Editing a nanobody against a DUF2795 protein

A proline sits in a loop of the DUF2795 domain-containing protein from Methanosarcina horonobensis, with acidic residues on either side. This stretch and a neighbouring loop form the site addressed by the nanobody below.

Target: MPVSAGVRKHKIWGKTMQTSPASVQKTLKDIEYPAEKRDLVEHARQHDASDDVINAIKNLPDKAYTSAADVNKELEDK

Starting nanobody: QVQLQESGGGLVQAGGSLRLSCAASGSTDSIRSMGWYRQAPGKQREFVAISWSGGNQVAGSVKGRFTISRDNAKNTVYLQMNSLEPEDTAVYYCNVKTYSGRYWGQGTQVTVSA

Predicted starting complex, target first:
């Protein structure tokens, strides 16, 4: 269930729960690698990911993703 | 469908070189990427290198030793493997992604002896 309307979660010292690596990885479960960022976004949409998860994926670097660990590494760096 | 023909594997001494090739044929309408993964006995398959529209990427463990290149006219990807180490011993699999599907080769054995 996306919760995009009226949710403006931005803490200077904290992070929102909807953008955690665990949430993104749950959404990307069963995706096949290698995958480009557009494949990650498409998969997340097909699996009813929240707007926060979709935005987290869109903020990933534009590269070919080679494994779930590769995605998680880039999520931890951002 | 897409058929993949892998070649170039074999036995080599540490410090040596091999060049792997993978030619794609059949329904090769829109290849998005071509690359290599490898699997050593008892280990999970791991990424080695990929060539895609944004460029080339290689795994950190082989950076500086392995180079990927691609001949789009022949739908062929190459993996030049230099300074081979025993830890590079594995079955190497070609991977091709098109807009219509994903394809894996049967694998070619690379064995690096000390």
């Amino acid at each position: 269930m996306p919760v995009s309307a009226g949710v403006r979660k931005h803490k200077i010292w904290g992070k929102t729960m909807q953008t955690s690596p665990a949430s993104v990885q749950k959404t990307l479960k069963d995706i096949e690698y290698p995958a480009e960022k557009r494949d990650l976004v498409e998969h997340a949409r097909q699996h009813d990911a929240s707007d926060d998860v979709i935005n987290a994926i869109k903020n990933l670097p534009d590269k070919a993703y080679t494994s779930a660990a590769d995605v998680n590494k880039e999520l931890e760096d951002k | 469908q897409v058929q993949l023909q892998e070649s170039g594997g074999g036995l080599v001494q540490a410090g040596g070189s091999l060049r792997l090739s993978c030619a794609a044929s059949g329904s090769t309408d829109s290849i998005r990427s071509m690359g290599w993964y490898r699997q050593a006995p008892g280990k999970q398959r791991e990424f080695v290198a990929i060539s895609w529209s944004g460029g080339n990427q290689v795994a950190g463990s082989v950076k500086g030793r392995f180079t990927i290149s691609r001949d789009n006219a022949k739908n062929t990807v190459y993996l030049q493997m230099n300074s081979l180490e025993p830890e590079d011993t594995a079955v190497y699999y070609c991977n091709v992604k098109t807009y219509s599907g994903r394809y894996w080769g049967q694998g070619t054995q690379v064995t690096v002896s000390a």

All structures and effects on binding described here are inferred by computation, not observed. Numbering is sequential along each chain, with no antibody scheme applied, and residues are the nanobody's unless assigned to the target. Each variant is built on the best design so far, the incumbent, and compared with it.

1. S33->A in CDR1 and I50->L in CDR2 alter a serine that grazes target P34 and an isoleucine that rests against target P34 and A64. The variant scores below the starting design. It has no reliable pose, so contacts cannot explain the loss.

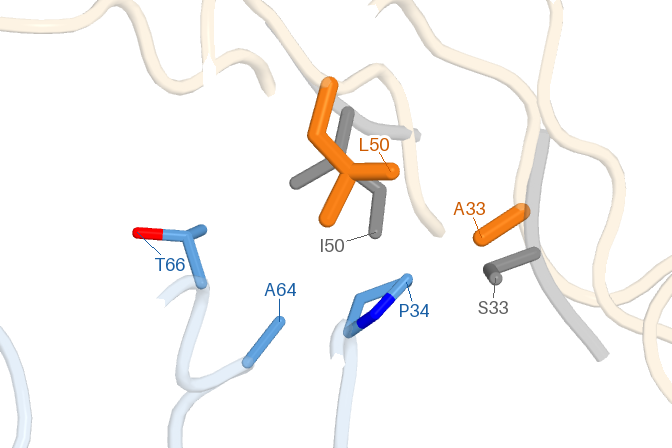
I50->L and S33->A near target P34, A64 and T66, with old side chains gray, new ones orange and target residues blue. Dashes in these pictures mark polar contacts in a single prediction; the description keeps to bonds found in a majority of the models.

2. D29->F, G54->S and Y99->D change one residue in each CDR. Y99 brushes target R38, while the others make no lasting contact. This combination ranks lower. Its placement is uncertain, and no single edit can be blamed.

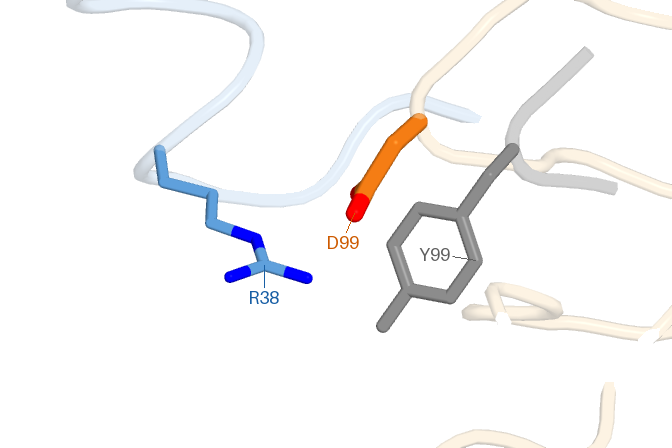
Y99->D beside target R38.

3. N95->R puts a long, positive side chain in CDR3, where asparagine lies against target P34. The result falls far below the incumbent, with no dependable pose to show why.

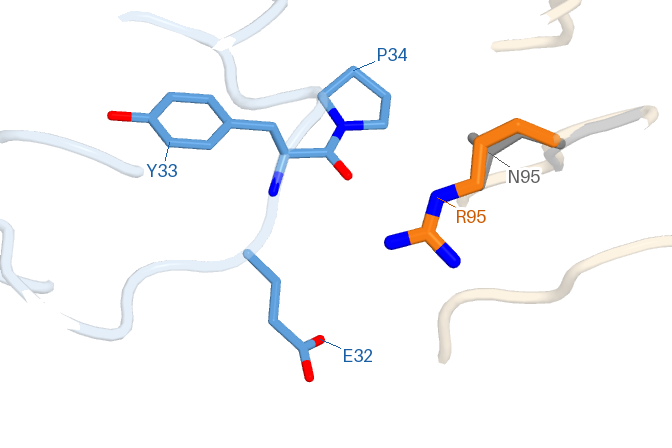
N95->R laid onto the earlier design's pose, near target E32, Y33 and P34.

4. S33->I accompanies N95->R, changing two neighbours of target P34. The pair ranks higher and becomes the incumbent. Both new side chains pack against the proline, and R95 hydrogen-bonds to the backbone of target Y33. K97 and R102 gain salt bridges to target E36 and D39 respectively, while R32 loses target D39 and I50 leaves target P34 and A64. Since N95->R alone scores far lower, I33 makes the difference, perhaps by bracing the proline with its nonpolar surface.

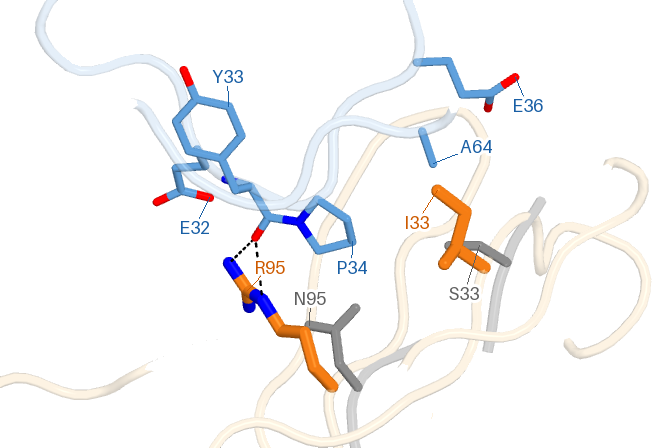
N95->R and S33->I among target E32, Y33, P34, E36 and A64.

5. Q57->V, R95->Y and K97->G come together. Q57 in CDR2 bonds to the target backbone at A64, as R95 does at target Y33, and K97 in CDR3 pairs with target E36 and D39. The variant scores far below the incumbent. Y95 still meets target P34, but V57 and G97 hold no steady contact. The combined loss of polar interactions is a likely cause.

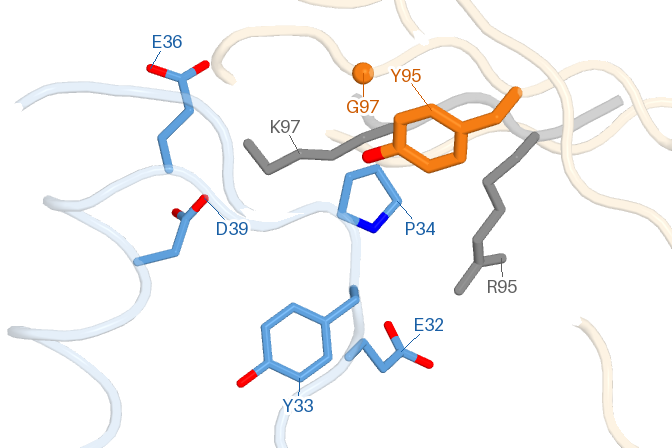
R95->Y and K97->G with target E32, Y33, P34, E36 and D39.

6. W52->Y shrinks the CDR2 ring covering target E36, K63 and A64, while R95->Y replaces the arginine bonded to target Y33. Together they rank far lower. Y52 gains a hydrogen bond to the backbone of target A64, but Y95 only packs against target P34, and framework Y37 loses its bond to target T66. Tyrosine probably cannot match arginine's flexible reach at position 95.

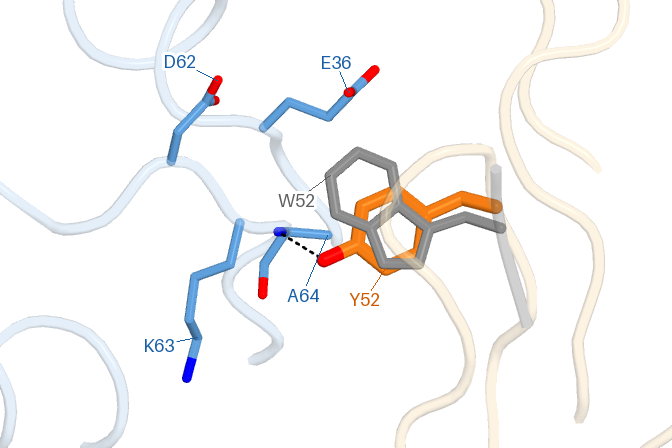
W52->Y against target E36, D62, K63 and A64.

7. R102->K shortens a CDR3 residue that bonds to the backbone of target E32 and P34, lies along target E32 and Y33, and pairs with target D39. Lysine scores below arginine. It retains only the packing against target E32, which suggests that charge alone cannot replace arginine's broad, hydrogen-bonding tip.

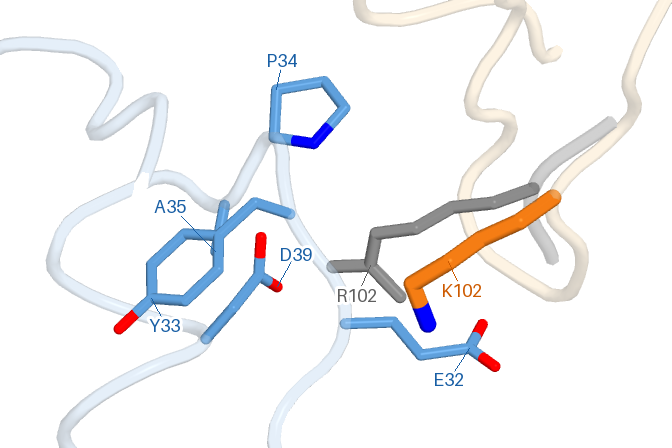
R102->K near target E32, Y33, P34, A35 and D39.

8. W52->Y is now combined with Y99->D and S100->R in CDR3. Of the old residues, only W52 has steady contacts, with target E36, K63 and A64. The variant scores above the incumbent, and all three edits carry forward. Y52 packs against target K63 and A64 and bonds to the latter's backbone, while D99 and R100 make no lasting contact. The new bond is a plausible cause, although the edits are not separated.

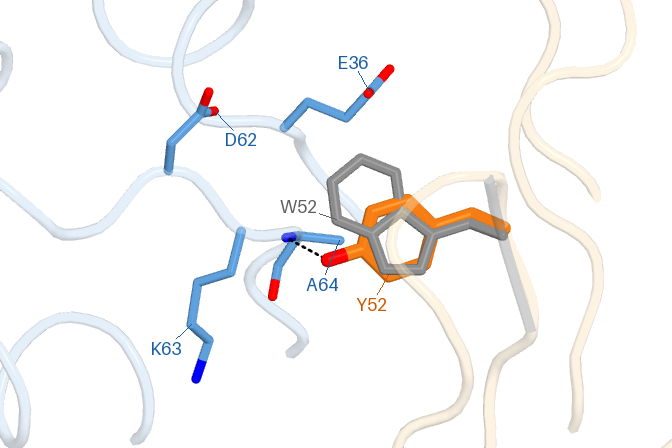
W52->Y beside target E36, D62, K63 and A64.

9. I33->S and Y52->L replace the isoleucine on target P34 and the tyrosine bonded to target A64. The design ranks far lower. Its pose shifts: S33 bonds to target E36, L52 touches only target K63, and Y37 loses its bond to target T66. Giving up both proline packing and a backbone bond may let the nanobody slide.

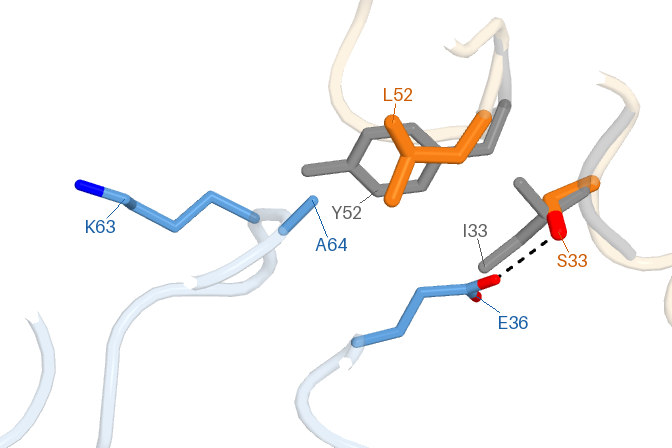
Y52->L and I33->S near target E36, K63 and A64, with the old binder laid onto the new pose.

10. R95->W substitutes a bulky ring for the arginine contacting target Y33 and P34. Tryptophan scores far below the incumbent. No trustworthy pose emerges, so a poor fit beside the proline is only a guess.

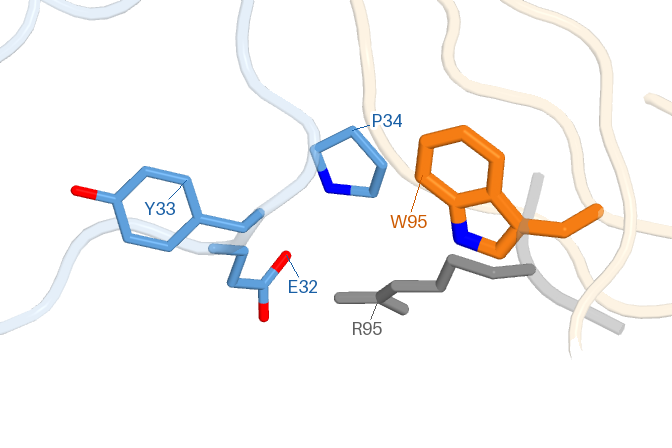
R95->W next to target E32, Y33 and P34.

11. R32->Y removes a CDR1 charge that pairs with target E36 but also lies near the positive target R38. This variant ranks far lower and cannot be placed with confidence. Pairing with acid may matter more than relief from like-charge repulsion.

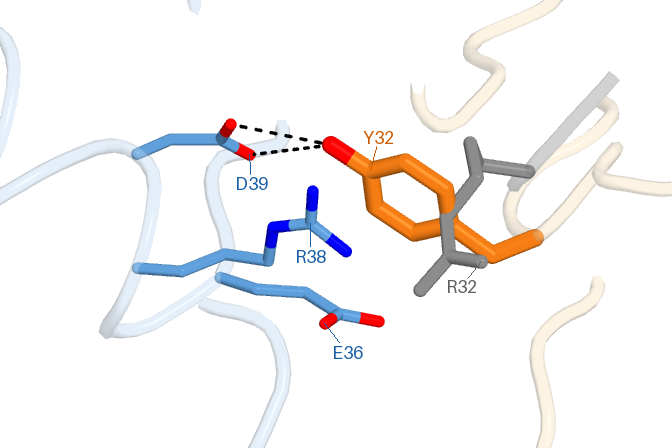
R32->Y facing target E36, R38 and D39.

12. K97->L exchanges the lysine bridging target E36 and D39 for a nonpolar side chain. Leucine ranks higher and joins the incumbent. It packs against target P34, while R32 takes over target D39 from R102, which settles against target Y33. The lysine's charge appears dispensable when R32 serves both acids, freeing this position to cover the proline ring.

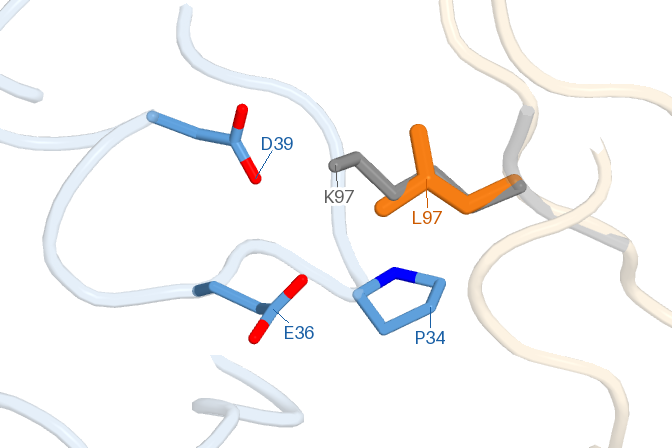
K97->L with target P34, E36 and D39.

13. I33->R, L97->F and R102->Q change two aliphatic residues on target P34 and the arginine bonded to that loop's backbone. The trio scores far below the incumbent. Crowding around the proline is conceivable, but there is no reliable pose to support it.

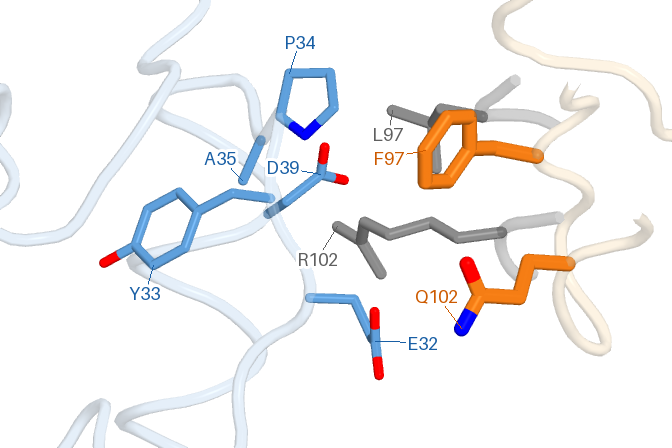
R102->Q and L97->F near target E32, Y33, P34, A35 and D39.

14. R32->W replaces the arginine now paired with both target E36 and D39. The outcome is a far lower rank. W32 leans on target E36, and R102 trades its packing against target E32 and Y33 for a salt bridge to target D39. A neutral ring seems a poor partner for this acidic patch.

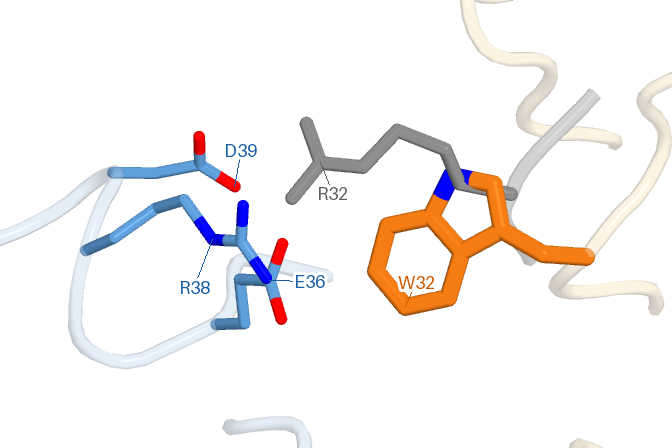
R32->W beside target E36, R38 and D39.

15. R32->K keeps a positive charge on the residue bridging target E36 and D39. It scores below the incumbent. K32 pairs only with target E36, leaving target D39 to R102. The loss is milder than with either aromatic, suggesting that charge matters here and arginine's reach adds to it.

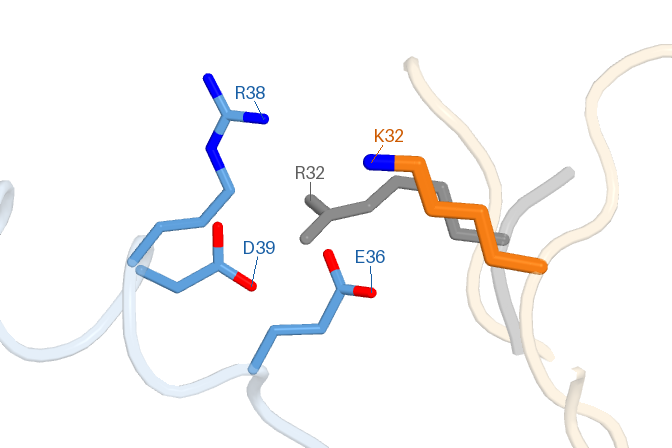
R32->K near target E36, R38 and D39.

16. I33->A, L97->I and R102->T trim or reshape three residues contacting target P34, the last also touching target E32 and Y33. Their combination ranks far lower. Thinner coverage of the loop could be responsible, but the pose is too uncertain to tell.

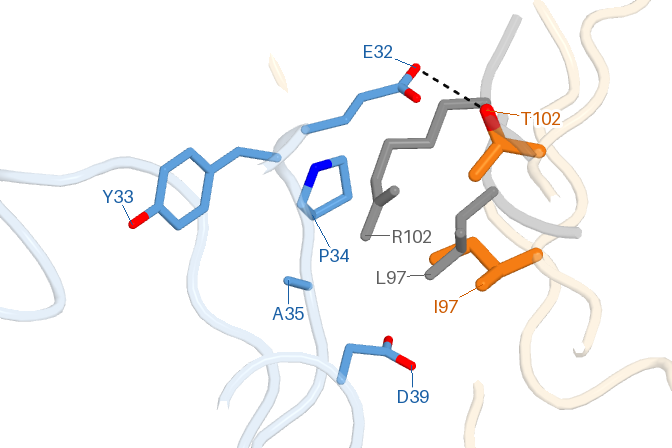
R102->T and L97->I with target E32, Y33, P34, A35 and D39.

17. I33->L, Y52->A and R102->L alter, in order, packing against target P34, a bond to target A64, and bonds to target E32 and P34. The variant scores below the incumbent. Both leucines preserve packing, and D99 gains a salt bridge to target R38, but A52 makes no steady contact. The missing backbone hydrogen bonds probably outweigh that gain.

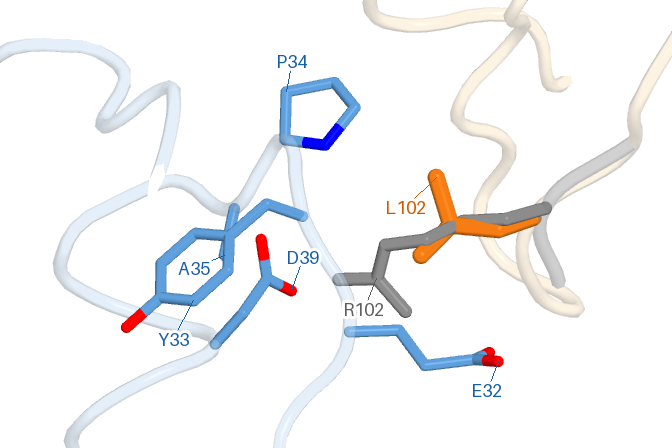
R102->L against target E32, Y33, P34, A35 and D39.

18. I33->S, L97->Y and R102->K change the aliphatic pair on target P34 and the arginine lying along target E32 and Y33. This set ranks far lower. Y97 packs against target P34 and E36 and bonds to target D39. K102 keeps the backbone bonds without the packing, and S33 only grazes the proline. Reduced packing at 33 and 102 may explain the drop.

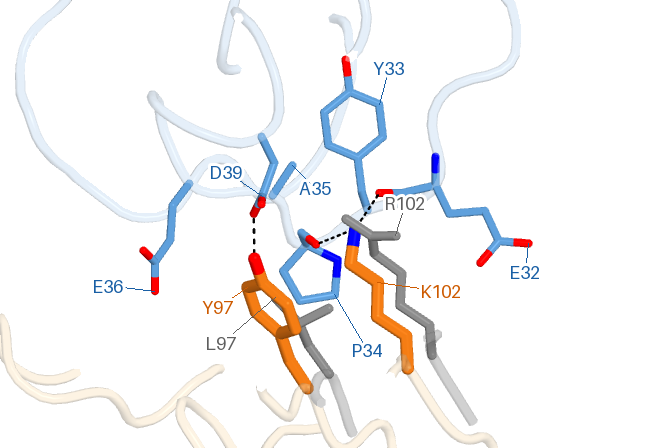
R102->K and L97->Y among target E32, Y33, P34, A35, E36 and D39.

The best design is variant 12, carrying S33->I, W52->Y, N95->R, K97->L, Y99->D and S100->R. It ranks far above the start, and its interface is predicted with confidence.

Final nanobody: QVQLQESGGGLVQAGGSLRLSCAASGSTDSIRIMGWYRQAPGKQREFVAISYSGGNQVAGSVKGRFTISRDNAKNTVYLQMNSLEPEDTAVYYCRVLTDRGRYWGQGTQVTVSA

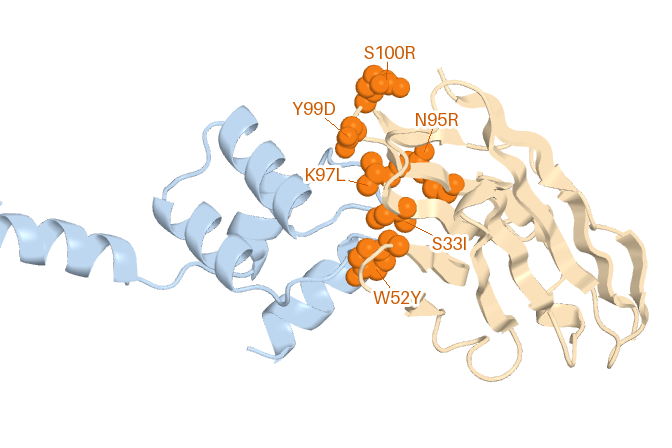
The final complex, with the target pale blue, the nanobody pale orange and side chains that differ from the start as orange spheres.

For this target, the predictions favor nonpolar cover over the proline, surrounded by hydrogen bonds to loop backbone. I33 and L97 enclose target P34 together with Y37 and R95. Arginine suits position 95 when I33 is present, reaching the backbone of target Y33, and suits 102, where it both packs and bonds to backbone. At 32, arginine is preferred for spanning target E36 and D39.

On the other loop, the favored design bonds Y52 and Q57 to the backbone of target A64 and Y37 to that of target T66, against which F47 and I50 also rest. The predictions argue against aromatics at 32 or 95 and lysine at 32 or 102. Small residues at 33 and aliphatic ones at 52 also look unfavorable, though they appear only alongside other edits.